Q: The target is a type II bacterial toxin-antitoxin system ParE-like toxin domain-containing protein from the Terrabacteria group.

Target sequence: MPWRGQAVPRYNKRRKKLPLEVQRALNDVQTAILKDPFVGEKKRGALSSVWVEKFRAQDDQYLVAYEIDEKVQTVTFLDIGQHENFYRDLERYRKTRQSGE

Starting antibody Fv, numbered sequentially along each chain: VH: EVQLVESGGGLVQPGGSLRLSCATSGFTFDDYFMSWVRQAPGKGLVWIGEVSPDGSYTNYTPSLKDQFTISRDNAKNTLYLQMNSLRAEDTAVYYCTRDPPWLPPLGSLALDYWGQGTLVTVSS VL: DIQMTQSPSSLSASVGDRVTITCRASQDIDLQLNWYQQKPGKAPKLLIYYADYLESGVPSRFSGSGSGTDFTFTISSLQPEDIATYYCQQSYDFIFTFGQGTKLEIK

A model of the two together, with the target as the first chain:
């Protein structure tokens, strides 16, 4: 049974810039994550609360980062992108948000 | 097609209790959160609360949480609202609403289908 | 608690007019704002979600815009069947809070 899904503005902004075929593939990945959030890879270190799922579209590999809140049965999508720099960019983004007032 | 049919409304005295039902069809019921919304005569919409697809999580408008209990029976495709200690201010049309877990693209929580409502009148 | 305030409370307009209704949130709700139409004697109907996405089957004359605290609902060319009360609603804090409604009448 599906969990509730939401996204931070960064996710929706980056999703909107993807090619339409990638967005369609991402819809299927989002649906699958919402039906079972725990099948993704839980990250460690600075991203220890973050889960990642990978998928392919148009011969490229994409990564989806999300967090799970079991208390309210909600998945929050954090980031979508390509390449290994994905984790470094996400880590930098989260440090800025955690330090900000 | 998607159908939500509320029942169980009627006249009830102050302090009384009432249980509303919402029979659903035309969609996979246990893929959705479900909500109740009420509207007093000539007034606006007030969200009462919701229940998760498996029934394990409920959430309510804080001022209403002690008075109302939302539940569901997925084997019967039916949503329920238990109303207790009713007062005149609880007189309203009560709507059953479908509450998708997400809408594409990922975004807001919205109530995409509504029943036609059932009237509850609390009067001496 | 997040409070939603609509303006105006009511308005009258002629067929073909551009109609604008505003909704203000008491705090930043990002894009978590929906618009509903309720025709007289009928149940509400979702028109717009996530500030500016049209629900399936909704005519293109309806649109939404805004973010943060200030949101706008627009009917580009009013039709007779658009007589209704319009509600904004936020879901940012997982509690669905409606505005008080805007009653739209045709002259």

A: All structures and outcomes here are computed predictions that no measurement has confirmed.

Q: What does VH Ser52Gly do in CDR-H2?

A: Predicted binding is essentially unchanged, so the starting design remains the reference. Serine only grazes target Gln73, and glycine makes no lasting contact. VH Ser56 also loses its hydrogen bond to that glutamine, apparently at little cost.

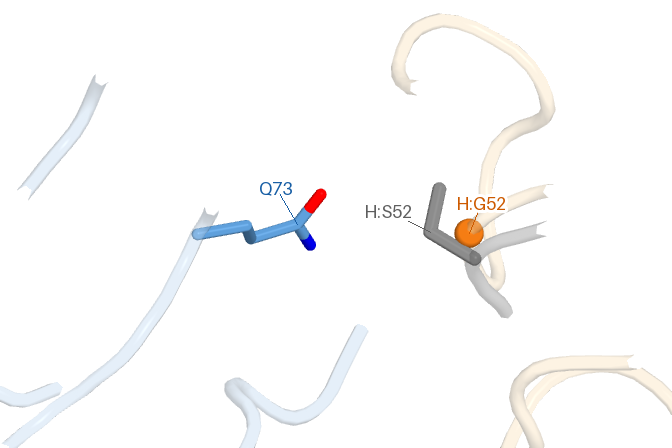
VH Ser52Gly near target Gln73, with the old side chain gray, the new one orange and target residues blue. The close-ups each come from a single predicted structure, whose polar contacts are dashed; the text counts only contacts that most of the models share.

Q: What about VH Asp30Tyr/Asp99Arg, in CDR-H1 and CDR-H3?

A: The pair is far inferior by the score. VH Asp30 rests against target Met1 and VH Asp99 forms a salt bridge with target Arg4, but the variant cannot be placed reliably. Repulsion between the arginines is plausible, though neither change is isolated.

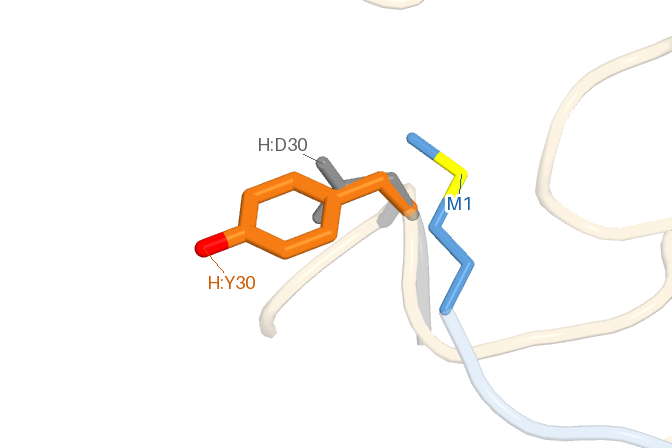
VH Asp30Tyr near target Met1, overlaid on the reference pose.

Q: And VH Leu109Phe, in CDR-H3?

A: It is about level by the score and is not kept. Leucine touches target Arg4, while phenylalanine also reaches Gly5 and Gln6. Nearby loop residues gain contacts, but VL Tyr50 loses its hydrogen bond to target Asn12, perhaps offsetting them.

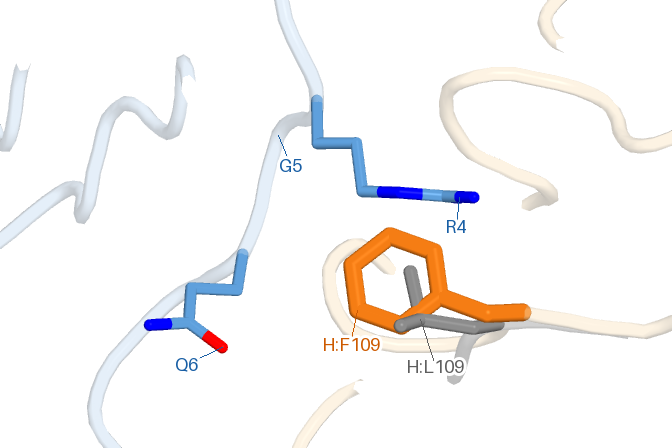
VH Leu109Phe with target Arg4, Gly5 and Gln6.

Q: How does VH Asp54Met fare in CDR-H2?

A: It is expected to hurt. Aspartate lies against target Met1, and with methionine the binding arrangement becomes uncertain. That contact alone does not explain the preference.

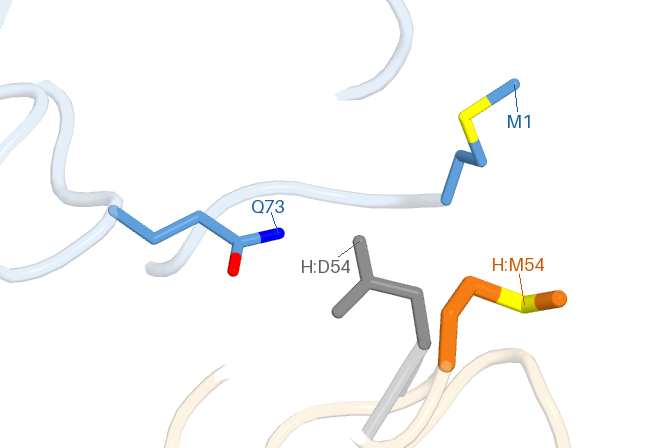
VH Asp54Met with target Met1 and Gln73.

Q: What happens with VH Phe33Glu, in CDR-H1?

A: Predicted binding is greatly reduced. Phenylalanine lies against target Arg4, and the variant has no dependable pose. Although glutamate could attract arginine, the ring's broad packing surface probably matters more.

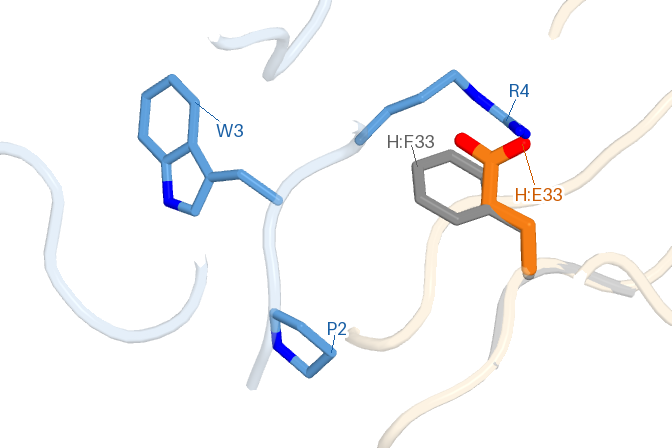
VH Phe33Glu overlaid on the reference pose, with target Pro2, Trp3 and Arg4.

Q: And VH Trp102Val, in CDR-H3?

A: This is a poorer predicted binder. Tryptophan touches target Gly5 and Leu34, a span valine is probably too short to cover, though the variant's placement is uncertain.

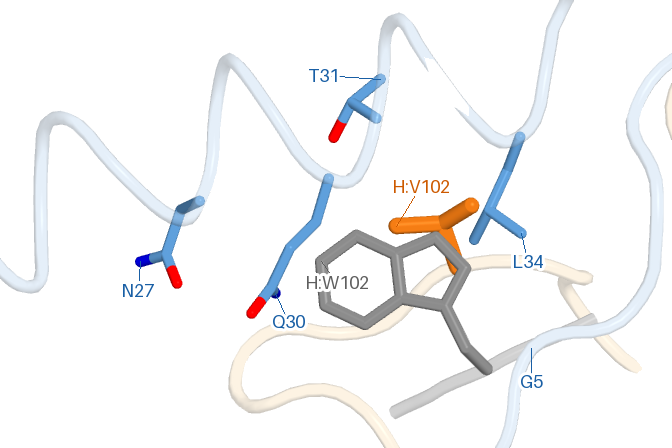
VH Trp102Val with target Gly5, Asn27, Gln30, Thr31 and Leu34.

Q: What does VH Pro53Leu do in CDR-H2?

A: It is expected to hurt badly. Proline nestles against target Met1 and Pro2, whereas leucine yields no trustworthy pose. A larger side chain may crowd the target's N-terminus.

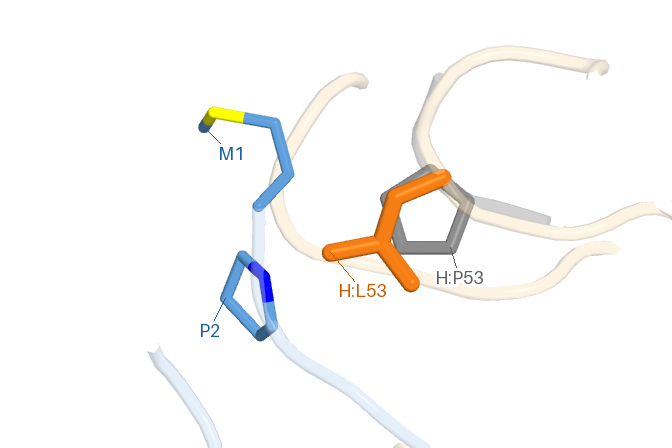
VH Pro53Leu with target Met1 and Pro2.

Q: What if a CDR-H1 change joins it, as VH Asp31Phe/Pro53Leu?

A: This is also far inferior to the reference by the score. VH Asp31 only brushes target Pro2, which VH Pro53 also meets, and the variant's contacts are unclear. The leucine causes a large drop alone, and phenylalanine does not rescue it.

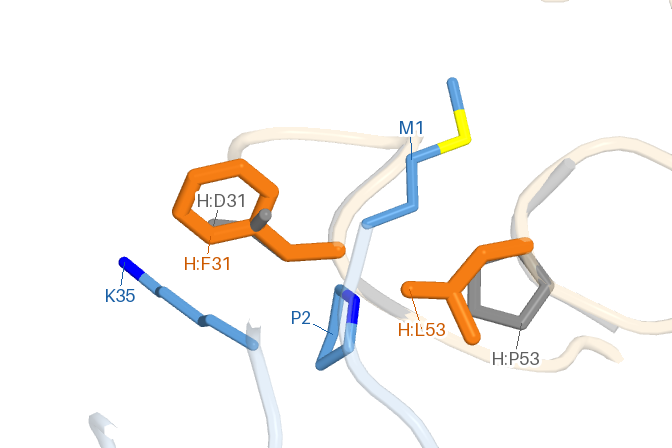
VH Asp31Phe/Pro53Leu overlaid on the reference pose, with target Met1, Pro2 and Lys35.

Q: How about VH Pro105Gln, in CDR-H3?

A: Predicted binding is reduced. Proline leans on target Arg15, and the glutamine variant has no clear placement. Proline's rigidity may help shape the loop.

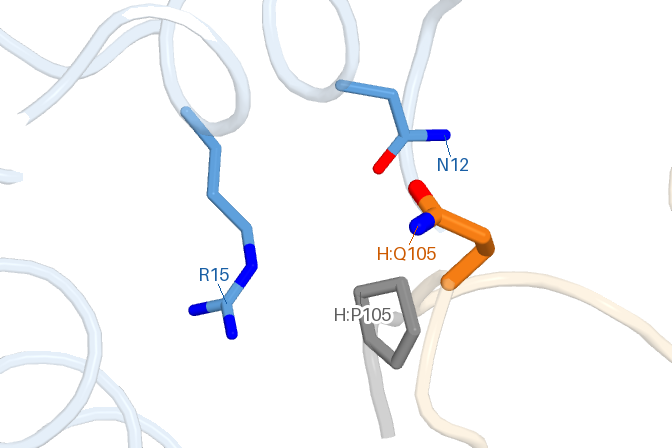
VH Pro105Gln with target Asn12 and Arg15.

Q: What comes of VH Asp30Ser/Pro53Ser?

A: It is a better predicted binder and becomes the reference. Both serines keep contact with target Met1, and VH Ser53 adds a hydrogen bond to the backbone of target Pro2. Being small and polar may suit this spot, but the round cannot separate the two changes.

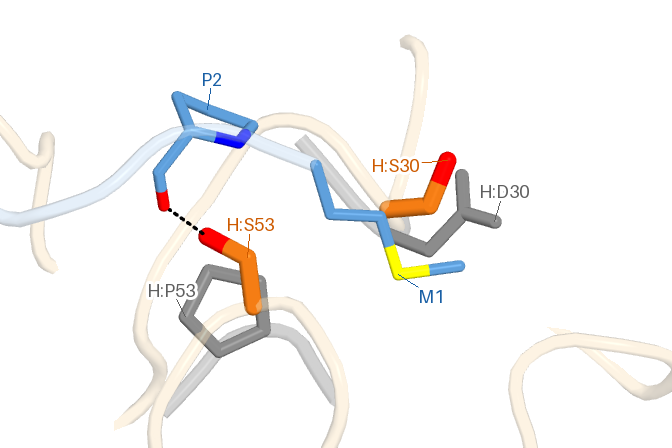
VH Asp30Ser/Pro53Ser with target Met1 and Pro2.

Q: And VL Phe94Tyr, in CDR-L3?

A: Predicted binding is about the same, so phenylalanine stays. Its ring touches target Gln6 and Thr74. Tyrosine instead hydrogen-bonds to target Gln6 and rests on Arg4, seemingly an even trade.

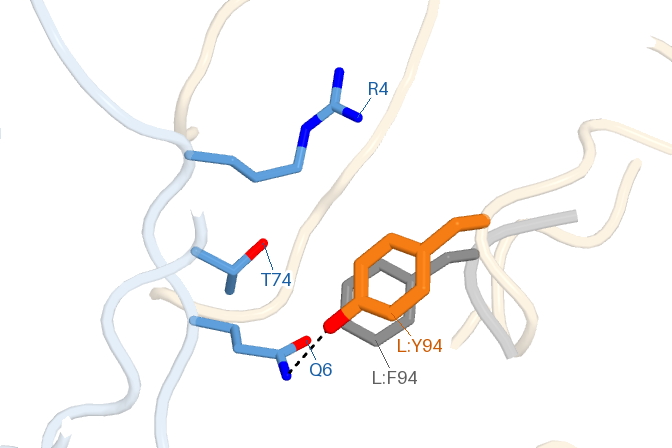
VL Phe94Tyr with target Arg4, Gln6 and Thr74.

Q: What does VH Asp99Val do?

A: It is expected to help and is carried forward. The salt bridge to target Arg4 disappears, and valine has no persistent target contact. Meanwhile, VL Leu31 gains contact with target Pro9 and VH Pro101 loses target Pro2. These contacts do not clearly explain the gain, although a partly buried aspartate might cost more to strip of water than its salt bridge repays.

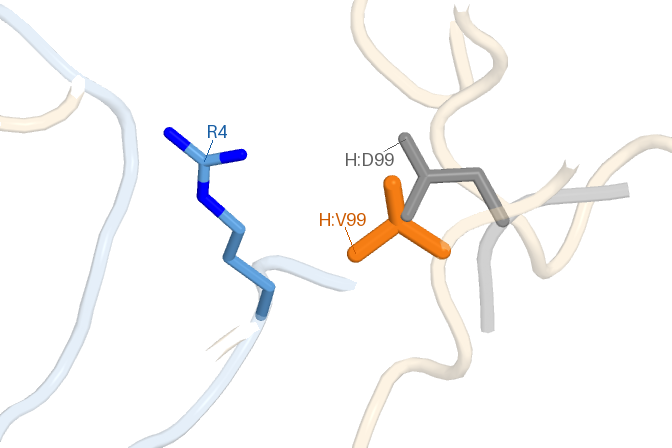
VH Asp99Val near target Arg4.

Q: How does VL Phe94Tyr fare on this reference?

A: Now it is superior by the score and is kept. Phenylalanine here touches target Gln6, Val72 and Thr74. Tyrosine hydrogen-bonds to the first while retaining the other two, and VH Phe33 and Ser52 gain contacts with target Gln73. The difference may be that the hydroxyl's bond now comes without giving up target Thr74.

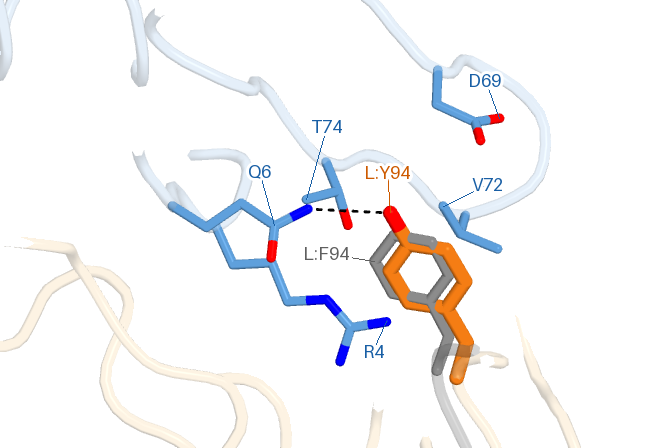
VL Phe94Tyr with target Arg4, Gln6, Asp69, Val72 and Thr74.

Q: What about VH Ser53Trp?

A: Predicted binding is reduced. Tryptophan still meets target Met1 but loses serine's packing and hydrogen bond with target Pro2. VH Phe33 also loses target Trp3, and VH Tyr57 loses target Gln73. As with leucine, bulk seems unwelcome here.

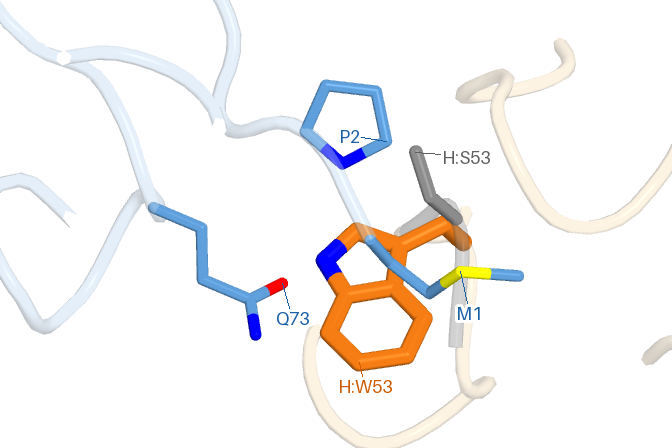
VH Ser53Trp with target Met1, Pro2 and Gln73.

Q: And VH Ser30Met?

A: It is expected to make little difference, so serine stays. Both residues touch target Met1, and the longer side chain finds no new partner.

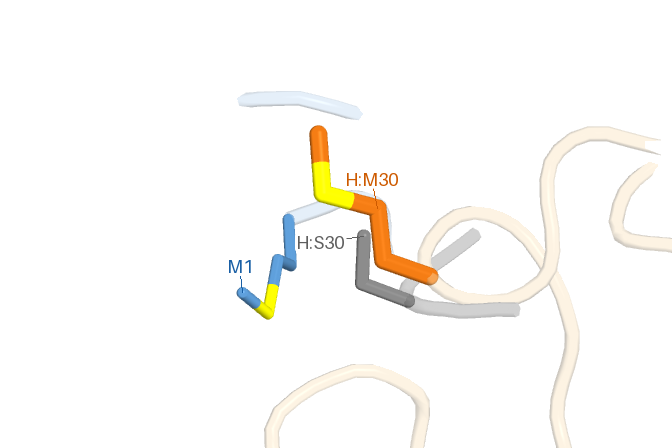
VH Ser30Met with target Met1.

Q: What happens with VH Asp31Val?

A: It gives a poorer predicted binder. Valine sits against target Pro2, as aspartate now does. VL Tyr50 gains a hydrogen bond to target Asn12, but VH Phe33 loses target Trp3 and VH Leu106 loses packing against target Ala7, which may outweigh it.

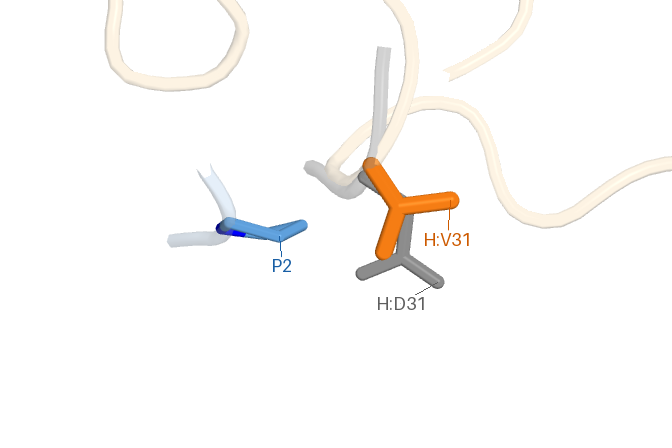
VH Asp31Val with target Pro2.

Q: And VH Asp31Met?

A: It too is inferior by the score. Contact with target Pro2 persists, so the contacts offer no explanation. Together with valine, it suggests that this position prefers aspartate's charge or polarity to a hydrophobic group.

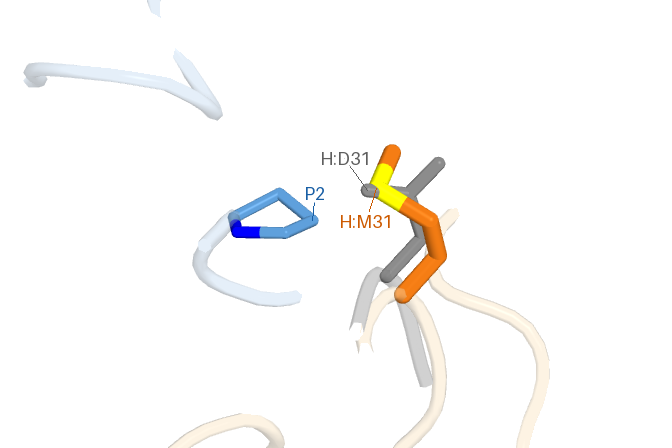
VH Asp31Met with target Pro2.

Q: What does VH Leu106Pro do in CDR-H3?

A: Predicted binding is improved, and the change is kept. Leucine touches target Ala7 and Asn12, with a backbone hydrogen bond to the alanine. Proline fits against target Ala7, Tyr11, Gln30 and Phe77, and its backbone bonds to target Asn12, while VH Gly107 takes over the bond to the alanine. The compact ring may both suit this partly aromatic patch and steady the loop.

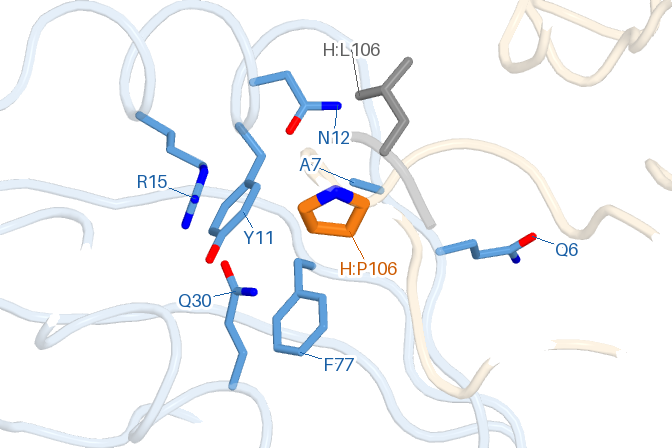
VH Leu106Pro with target Ala7, Tyr11, Asn12, Gln30 and Phe77.

Q: Which design is best overall?

A: The one carrying VH Asp30Ser/Pro53Ser/Asp99Val/Leu106Pro and VL Phe94Tyr. It is a far better predicted binder than the start, with a confidently modelled interface.

Its sequence: VH: EVQLVESGGGLVQPGGSLRLSCATSGFTFSDYFMSWVRQAPGKGLVWIGEVSSDGSYTNYTPSLKDQFTISRDNAKNTLYLQMNSLRAEDTAVYYCTRVPPWLPPPGSLALDYWGQGTLVTVSS VL: DIQMTQSPSSLSASVGDRVTITCRASQDIDLQLNWYQQKPGKAPKLLIYYADYLESGVPSRFSGSGSGTDFTFTISSLQPEDIATYYCQQSYDYIFTFGQGTKLEIK

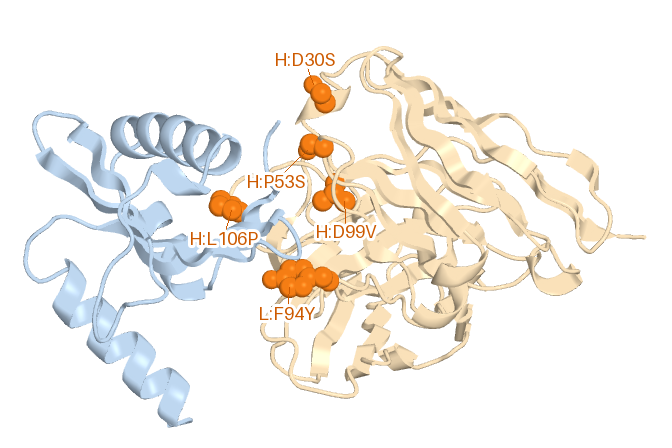
The whole final complex, with the target pale blue, the binder pale orange and side chains that differ from the start as orange spheres.

Q: What does this target want from a binder?

A: The predictions favor a close fit along its N-terminal stretch. Target Met1 and Pro2 suit a compact residue at VH 53, such as a serine that bonds to the backbone, along with aspartates at VH 31 and 54. VH 30 accepts serine or methionine. Target Arg4 is held by the ring of VH Phe33 and a salt bridge from VH Glu50, while VH 99 does better as valine than as a second acid.

In CDR-H3, the favored pattern is a large aromatic at VH 102 against target Asn27 and Leu34, prolines at VH 105 and 106, and backbone hydrogen bonds from VH Pro101 and Gly107 to target Gly5 and Ala7. Once VH Val99 is present, tyrosine is preferred at VL 94, bonding to target Gln6 and covering Val72 and Thr74.

The predictions argue against bulk at VH 53, hydrophobic replacements at VH 31 or 54, and removing the rings at VH 33, 102 or 105. Arginine at VH 99 is suspect too, though it appears only in a pair.